# Side-chain swaps in a minibinder against a pentapeptide repeat protein

The binder covered a broad face of a pentapeptide repeat-containing protein from Eubacteriales. This surface of neighboring strands and loops had tyrosine, methionine and leucine side chains near its middle and charged residues around its rim. All structures were computed, and each reported effect rests on a prediction of the interface rather than a measurement.

Target sequence: MTLEQDIQFALEHDEAIEYKQYENEILADIAIENIEFESVVLTNCKFMNCNFERVSFYHTQLNHCEFANCNFSEGYFKHVQWIDCKGDGADFSQSSFMNITIENGSYFCTNFTETLWDDASIQNANMSNAFMPESKFKRFSVVNTNLEKVDFFKTSLKGIDVSTCNIAGITVSENFNEIKGIQIDALQAADIAQLVGVKIK

Starting binder, 73 residues: MKLSKKILEALKELEEANKLPDEEAEAKNKELYRKAFIAVFDEMSDEEDEELLEEVADIIHEKRQEVRRRVRR

Computed backbone of the complex, before any changes:
């Protein structure tokens, strides 16, 4: 059964898609609001202009998937792994992430506005130019990740170790509360100095 | 490990809202759902039991899904 057929069946019967594996599926211009995925593996699947608003993913893995510019707003993601994915420009605004992993891949200009993150790990990813204002973290780890020019307006980075990340050009509020308690490498002191208005020649 | 009064009040508001007729329940749930989640993140410390946070988050999410499935049908 194709992913699209299983989605249609799940919506018609008000059921989750459970214990399925999909490979090399391509979906375009599909509106799939309120769909639930439980213990699903998606490999090399491509989603173009898809609307997964209010999607729920449980115990689900996405490997080498593309979902650039797709709508995942107001989603609920619990025990989810994104591995080698391309989510550039995707909209995850107002989503909740519980026990999730993002490994490798690109999330350039991805919208994480007003997101909630608990027990989450991001490593070896490109998140440059992402939007992450008004977000909250608990038990959050980010390693070897490009955070250049990320918007952290009203998002506290207290206790978060960004010493292996690129933090040049991040945006914070004028009171700099977001970086209070951030953990950096000594060389990143230059990035912090520039952030507070010091010019480095 | 007891839930704070703010979290319990948010859960009660959400449960009462879900008793409203379909469209009213959905509209009220949308407002209260995020409020409840934010309360959990604001009121529970980083050292608190991770399992309790996940359990409460599931309860909040289930209340949203109950209404959305009801309205979708």
């Amino acid at each position: 059964m194709t992913l699209e057929q299983d989605i249609q069946f799940a919506l018609e019967h008000d059921e989750a898609i459970e214990y399925k594996q999909y490979e090399n599926e391509i979906l375009a211009d599909i509106a799939i609001e309120n769909i639930e995925f439980e213990s699903v593996v998606l490999t090399n699947c491509k989603f173009m202009n898809c609307n997964f608003e209010r999607v729920s993913f449980y115990h689900t893995q996405l490997n080498h998937c593309e979902f650039a510019n797709c709508n995942f707003s107001e989603g609920y993601f619990k025990h989810v792994q994104w591995i080698d994915c391309k989510g550039d420009g995707a909209d995850f605004s107002q989503s909740s992430f519980m026990n999730i992993t993002i490994e490798n891949g690109s999330y350039f200009c991805t919208n994480f506005t007003e997101t909630l993150w608990d027990d989450a790990s991001i490593q070896n990813a490109n998140m440059s130019n992402a939007f992450m204002p008004e977000s909250k973290f608990k038990r959050f780890s980010v390693v070897n990740t490009n955070l250049e020019k990320v918007d952290f307006f009203k998002t506290s980075l207290k206790g978060i170790d960004v010493s292996t990340c690129n933090i040049a050009g991040i945006t914070v509020s004028e009171n700099f509360n977001e970086i209070k308690g951030i953990q950096i490498d000594a060389l990143q002191a230059a990035d912090i100095a520039q952030l507070v208005g010091v010019k480095i020649k | 490990m007891k839930l704070s009064k703010k979290i319990l009040e948010a859960l009660k508001e959400l449960e009462e809202a879900n008793k409203l007729p379909d469209e009213e329940a959905e509209a009220k749930n949308k407002e209260l759902y995020r409020k409840a989640f934010i309360a959990v993140f604001d009121e529970m410390s980083d050292e608190e039991d991770e399992e309790l946070l996940e359990e409460v988050a599931d309860i909040i999410h289930e209340k949203r899904q109950e209404v959305r499935r009801r309205v979708r049908r």

Each variant was compared with its parent, the best design up to that point.

## 1. Arg64 to Gln

Swapping binder Arg64 to Gln was expected to reduce affinity. From helix 3, arginine had rested against target Arg54 and hydrogen-bonded to the backbone of target Glu74. Glutamine held neither contact, perhaps for lack of reach.

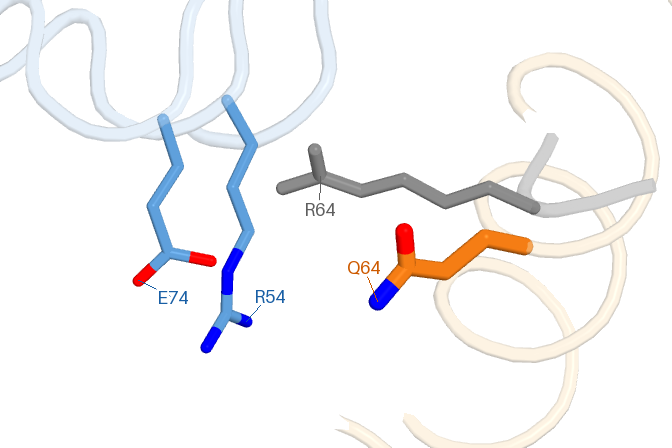
Arg64 to Gln near target Arg54 and Glu74, with the old side chain gray, the new one orange and target residues blue. The close-ups each come from a single predicted structure, whose polar contacts are dashed; the description keeps to bonds found in a majority of the models.

## 2. Ser45 to Val, Arg64 to Gln

Combining Ser45 to Val with Arg64 to Gln was expected to reduce affinity sharply. No reliable pose emerged. Loop residue Ser45 had only grazed target Lys138 and Arg139, but the milder result for Gln64 alone suggested that valine added harm.

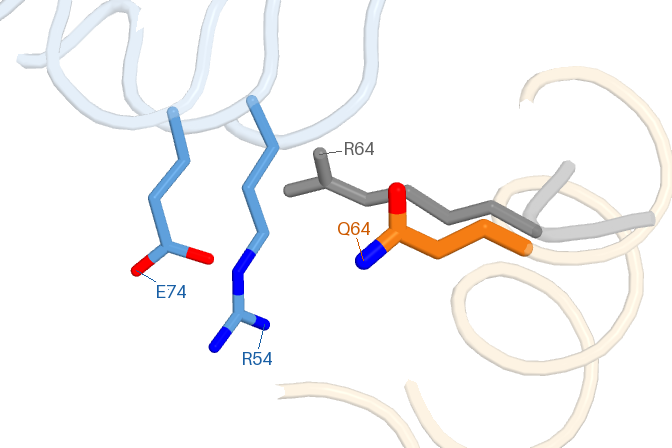
Arg64 to Gln near target Arg54 and Glu74.

## 3. Arg34 to Lys, Glu50 to Asp, His61 to Asn

Together, Arg34 to Lys, Glu50 to Asp and His61 to Asn were expected to enhance affinity. On helix 2, Lys34 replaced arginine's hydrogen bonds and packing with a salt bridge to target Glu114. Loop residue Asp50 withdrew from target Asp118 and Asp119, possibly easing repulsion. On helix 3, Asn61 kept histidine's hydrogen bonds to target Ser56 and Tyr58. All three swaps were carried forward.

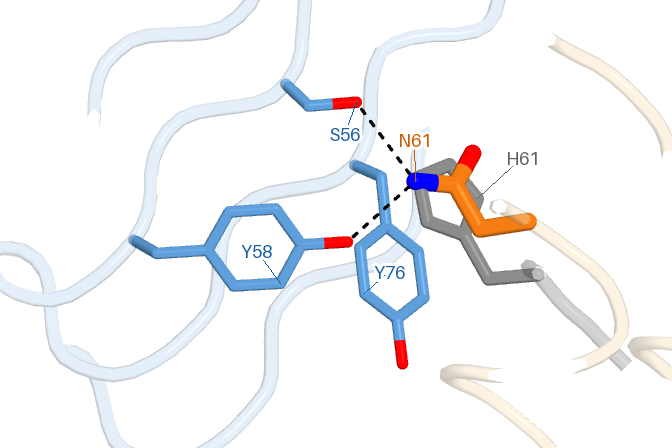
His61 to Asn beside target Ser56, Tyr58 and Tyr76.

## 4. Ala57 to Phe, Arg68 to Tyr

Enhanced affinity was expected from Ala57 to Phe with Arg68 to Tyr, both on helix 3. Phe57 extended alanine's packing on target Tyr76 and Met98 to Ser96 and Leu116. Tyr68 gave up a salt bridge to target Glu33 but lay against Asn34 and Arg54 without arginine's like charge. Either swap could have helped, and the pair entered the parent.

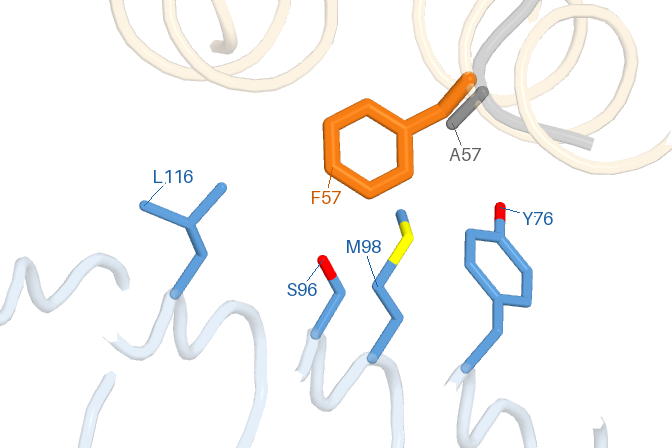
Ala57 to Phe among target Tyr76, Ser96, Met98 and Leu116.

## 5. Lys30 to Arg, Lys34 to Glu, Gln65 to Tyr

Lys30 to Arg, Lys34 to Glu and Gln65 to Tyr were jointly expected to reduce affinity greatly. The lysines' salt bridges to target Glu74 and Glu114 gave way to like-charge pairings, Arg30 near target Arg54 and Glu34 near target Glu114. Tyr65 packed on target Asn34 but lost glutamine's hydrogen bonds. Any of these could have contributed.

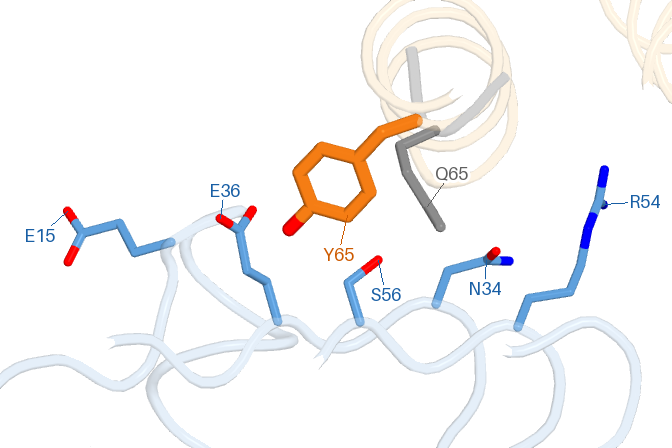
Gln65 to Tyr near target Asn34, Arg54 and Ser56.

## 6. Glu43 to Arg, Ser45 to Gln, Asp49 to Glu

With Glu43 to Arg, Ser45 to Gln and Asp49 to Glu, affinity was expected to fall. Gln45 gained a hydrogen bond to the backbone of target Phe137, while Arg43 found no stable partner. Glu49 lost aspartate's salt bridge to target Arg139, and binder Phe41 lost contact with target Lys138, suggesting a disturbed fit around the binder's loop.

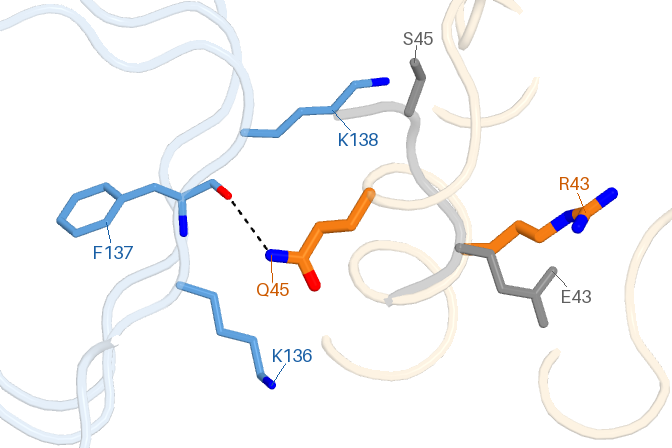
Ser45 to Gln and Glu43 to Arg near target Lys136, Phe137 and Lys138, with the old binder overlaid on the new pose.

## 7. Phe37 to Ile

The single swap Phe37 to Ile was expected to enhance affinity. Packing at this helix 2 position moved from target Tyr76 to target Leu116. The smaller, branched side chain may have fitted better alongside binder Phe57, which also lay on Tyr76. This variant became the parent.

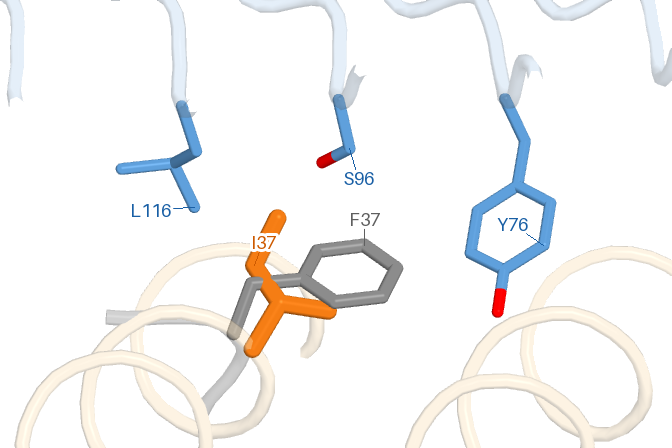
Phe37 to Ile near target Tyr76, Ser96 and Leu116.

## 8. Phe41 to Trp, Asp46 to Gly, Tyr68 to Asp

A large reduction in affinity was expected for Phe41 to Trp, Asp46 to Gly and Tyr68 to Asp. Trp41 kept phenylalanine's contacts, and Asp68 gained a salt bridge to target Arg54. However, Gly46 lost the salt bridge to target Lys138, and nearby backbone hydrogen bonds disappeared. A looser loop was one possible cause.

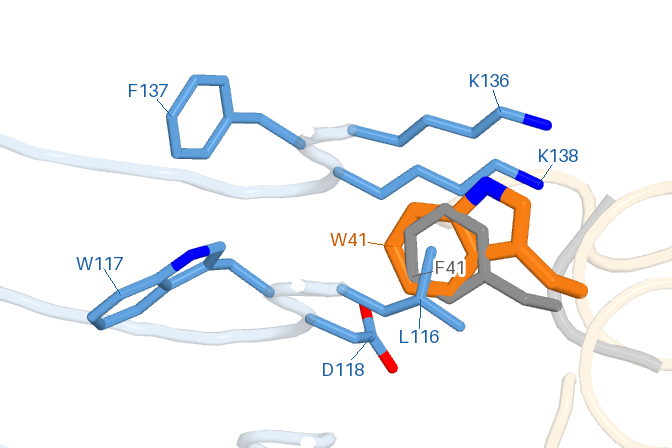
Phe41 to Trp against target Leu116 to Asp118 and Lys136 to Lys138.

## 9. Tyr33 to Gln, Arg72 to His

Pairing Tyr33 to Gln with Arg72 to His was expected to reduce affinity markedly. Near the binder's C-terminus, the shorter, mostly neutral histidine lost arginine's salt bridge to target Asp14. Tyr33 had only brushed target Tyr76 and Ser96, and glutamine made no lasting contact, so contacts revealed little about its share.

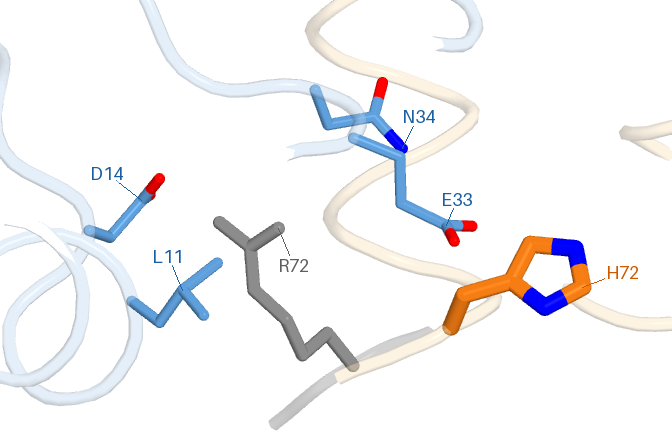
Arg72 to His near target Leu11, Asp14, Glu33 and Asn34.

## 10. Tyr33 to Phe, Tyr68 to Phe

Tyr33 to Phe and Tyr68 to Phe, each removing a hydroxyl, were expected to reduce affinity. Phe68 still packed on target Asn34 and Arg54, while Phe33 had no persistent contact. Binder Lys30 lost its salt bridge to target Glu74, but the contacts offered no clear explanation.

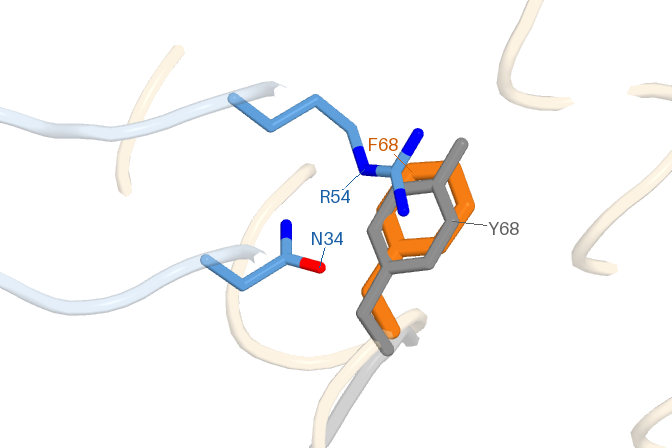
Tyr68 to Phe beside target Asn34 and Arg54.

## 11. Lys34 to Arg

Reverting Lys34 to Arg was expected to leave affinity about unchanged, and the parent was retained. Arginine traded the salt bridge to target Glu114 for hydrogen bonds to the backbone of target Gln94 and Glu114. Either basic residue seemed suitable, hinting that variant 3 owed its gain to the other swaps.

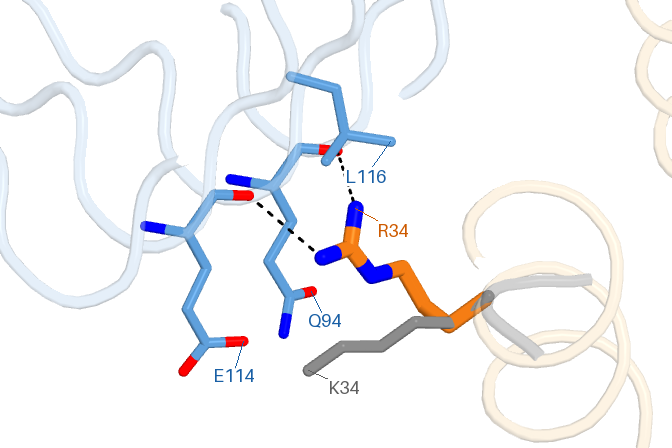
Lys34 to Arg near target Gln94, Glu114 and Leu116.

## 12. Phe57 to Leu, Tyr68 to Arg

Affinity was expected to decline with Phe57 to Leu and Tyr68 to Arg. Leu57 still packed on target Tyr76 and Met98, but the position's backbone hydrogen bond with Tyr76 was lost. Arg68 again put positive charge beside target Arg54. Poorer filling and repulsion were both plausible causes.

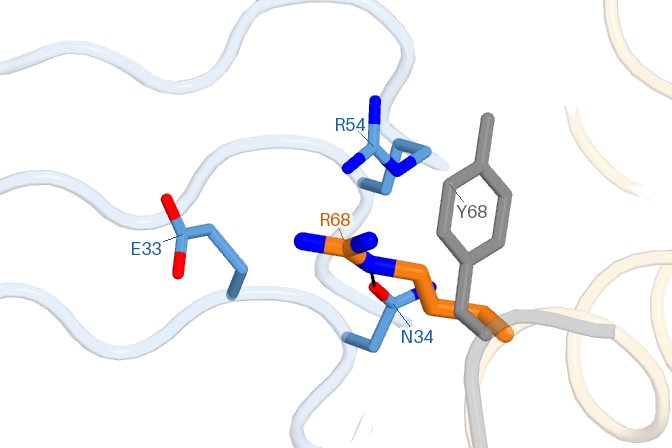
Tyr68 to Arg near target Glu33, Asn34 and Arg54.

## 13. Glu47 to Trp, Asn61 to Phe, Arg69 to His

Glu47 to Trp, Asn61 to Phe and Arg69 to His were expected to reduce affinity severely. The complex could not be modelled with confidence. In the parent, Glu47 had skimmed target Arg139 and Arg69 had touched target Asp14. Phenylalanine could not have supplied Asn61's hydrogen bonds to target Ser56 and Tyr58, though its effect was not isolated.

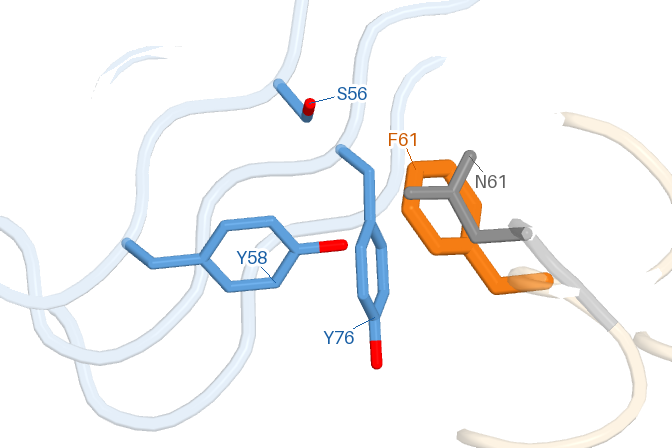
Asn61 to Phe near target Ser56, Tyr58 and Tyr76.

## 14. Arg64 to Met

On its own, Arg64 to Met was expected to reduce affinity greatly. Like glutamine earlier, methionine lost both the packing on target Arg54 and the hydrogen bond to the backbone of target Glu74. The site appeared to need arginine's length and hydrogen-bonding tip together.

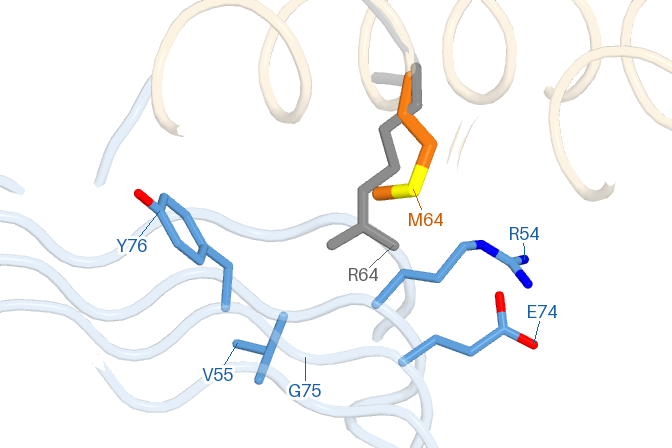
Arg64 to Met near target Arg54, Glu74 and Tyr76.

## 15. Tyr33 to Val, Glu43 to Gln, Phe57 to Ile

For Tyr33 to Val, Glu43 to Gln and Phe57 to Ile, the expectation was a steep drop in affinity. Val33 and Gln43 lost only marginal contacts. Ile57, like leucine, packed on target Tyr76 and Met98 without the backbone hydrogen bond, and binder Phe41 and Asp42 lost their backbone bonds with target Lys138. The helices may have seated less well.

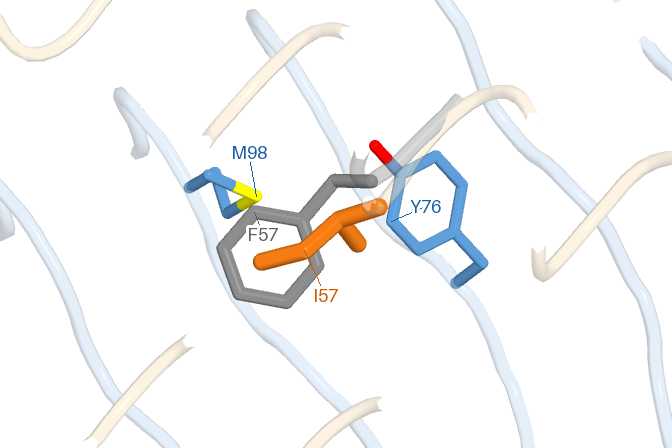
Phe57 to Ile against target Tyr76 and Met98.

## 16. Lys30 to Leu, Phe41 to Tyr

Little change in affinity was expected from Lys30 to Leu with Phe41 to Tyr, and the parent stood. Leu30 still touched target Glu74 but could not form a salt bridge. Tyr41 added hydrogen bonds to the target backbone at Trp117 and Lys136 to Lys138. The effects may have cancelled, or both may have been small.

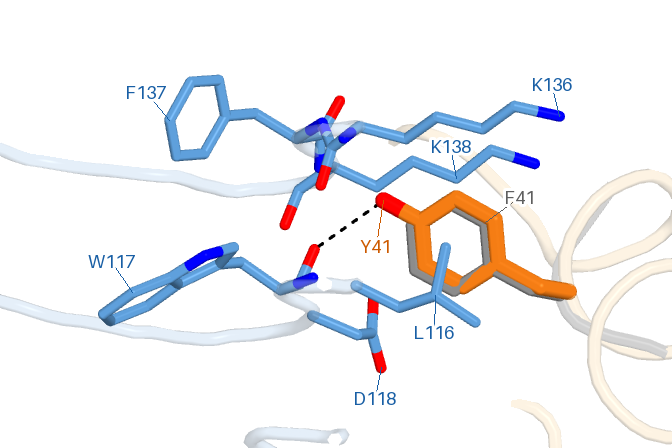
Phe41 to Tyr against target Leu116 to Asp118 and Lys136 to Lys138.

## What the target favored

Variant 7 was the best overall, with a confidently modelled interface and expected affinity far above the starting binder's. It carried Lys34, Ile37, Asp50, Phe57, Asn61 and Tyr68.

Final sequence: MKLSKKILEALKELEEANKLPDEEAEAKNKELYKKAIIAVFDEMSDEEDDELLEEVFDIINEKRQEVYRRVRR

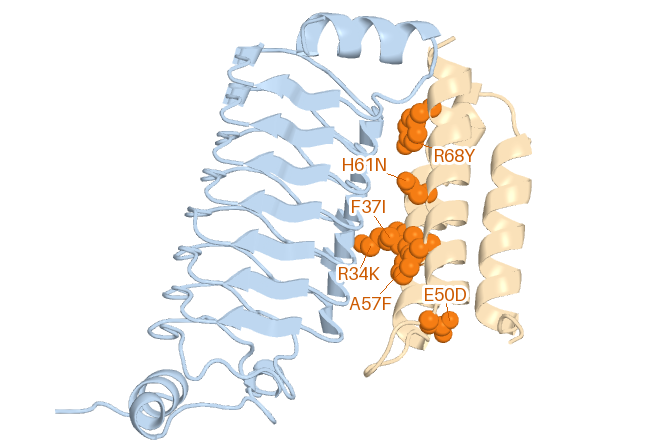
The final complex, with the target pale blue, the binder pale orange and side chains that differ from the start as orange spheres.

At the center, the predictions favored binder Ile37 on target Leu116, Phe57 on target Tyr76 and Met98, and Phe or Tyr at binder position 41 between the strands bearing target Leu116 and Lys138. Binder Arg64 had the clearest support, since both replacements were expected to reduce affinity.

Evidence elsewhere came mostly from combined swaps. It favored binder Asn61 hydrogen-bonding to target Ser56 and Tyr58, Gln65 and Tyr68 by target Asn34 and Arg54, and complementary charges: Lys or Arg at position 34 near target Glu114, Asp46 and Asp49 near target Lys138 and Arg139, and Arg72 near target Asp14.

The predictions argued against valine at binder position 45 and, more tentatively, against acid at 34, aliphatic residues at 57, phenylalanine at 61, arginine at 68 and any of the tested replacements for Tyr33.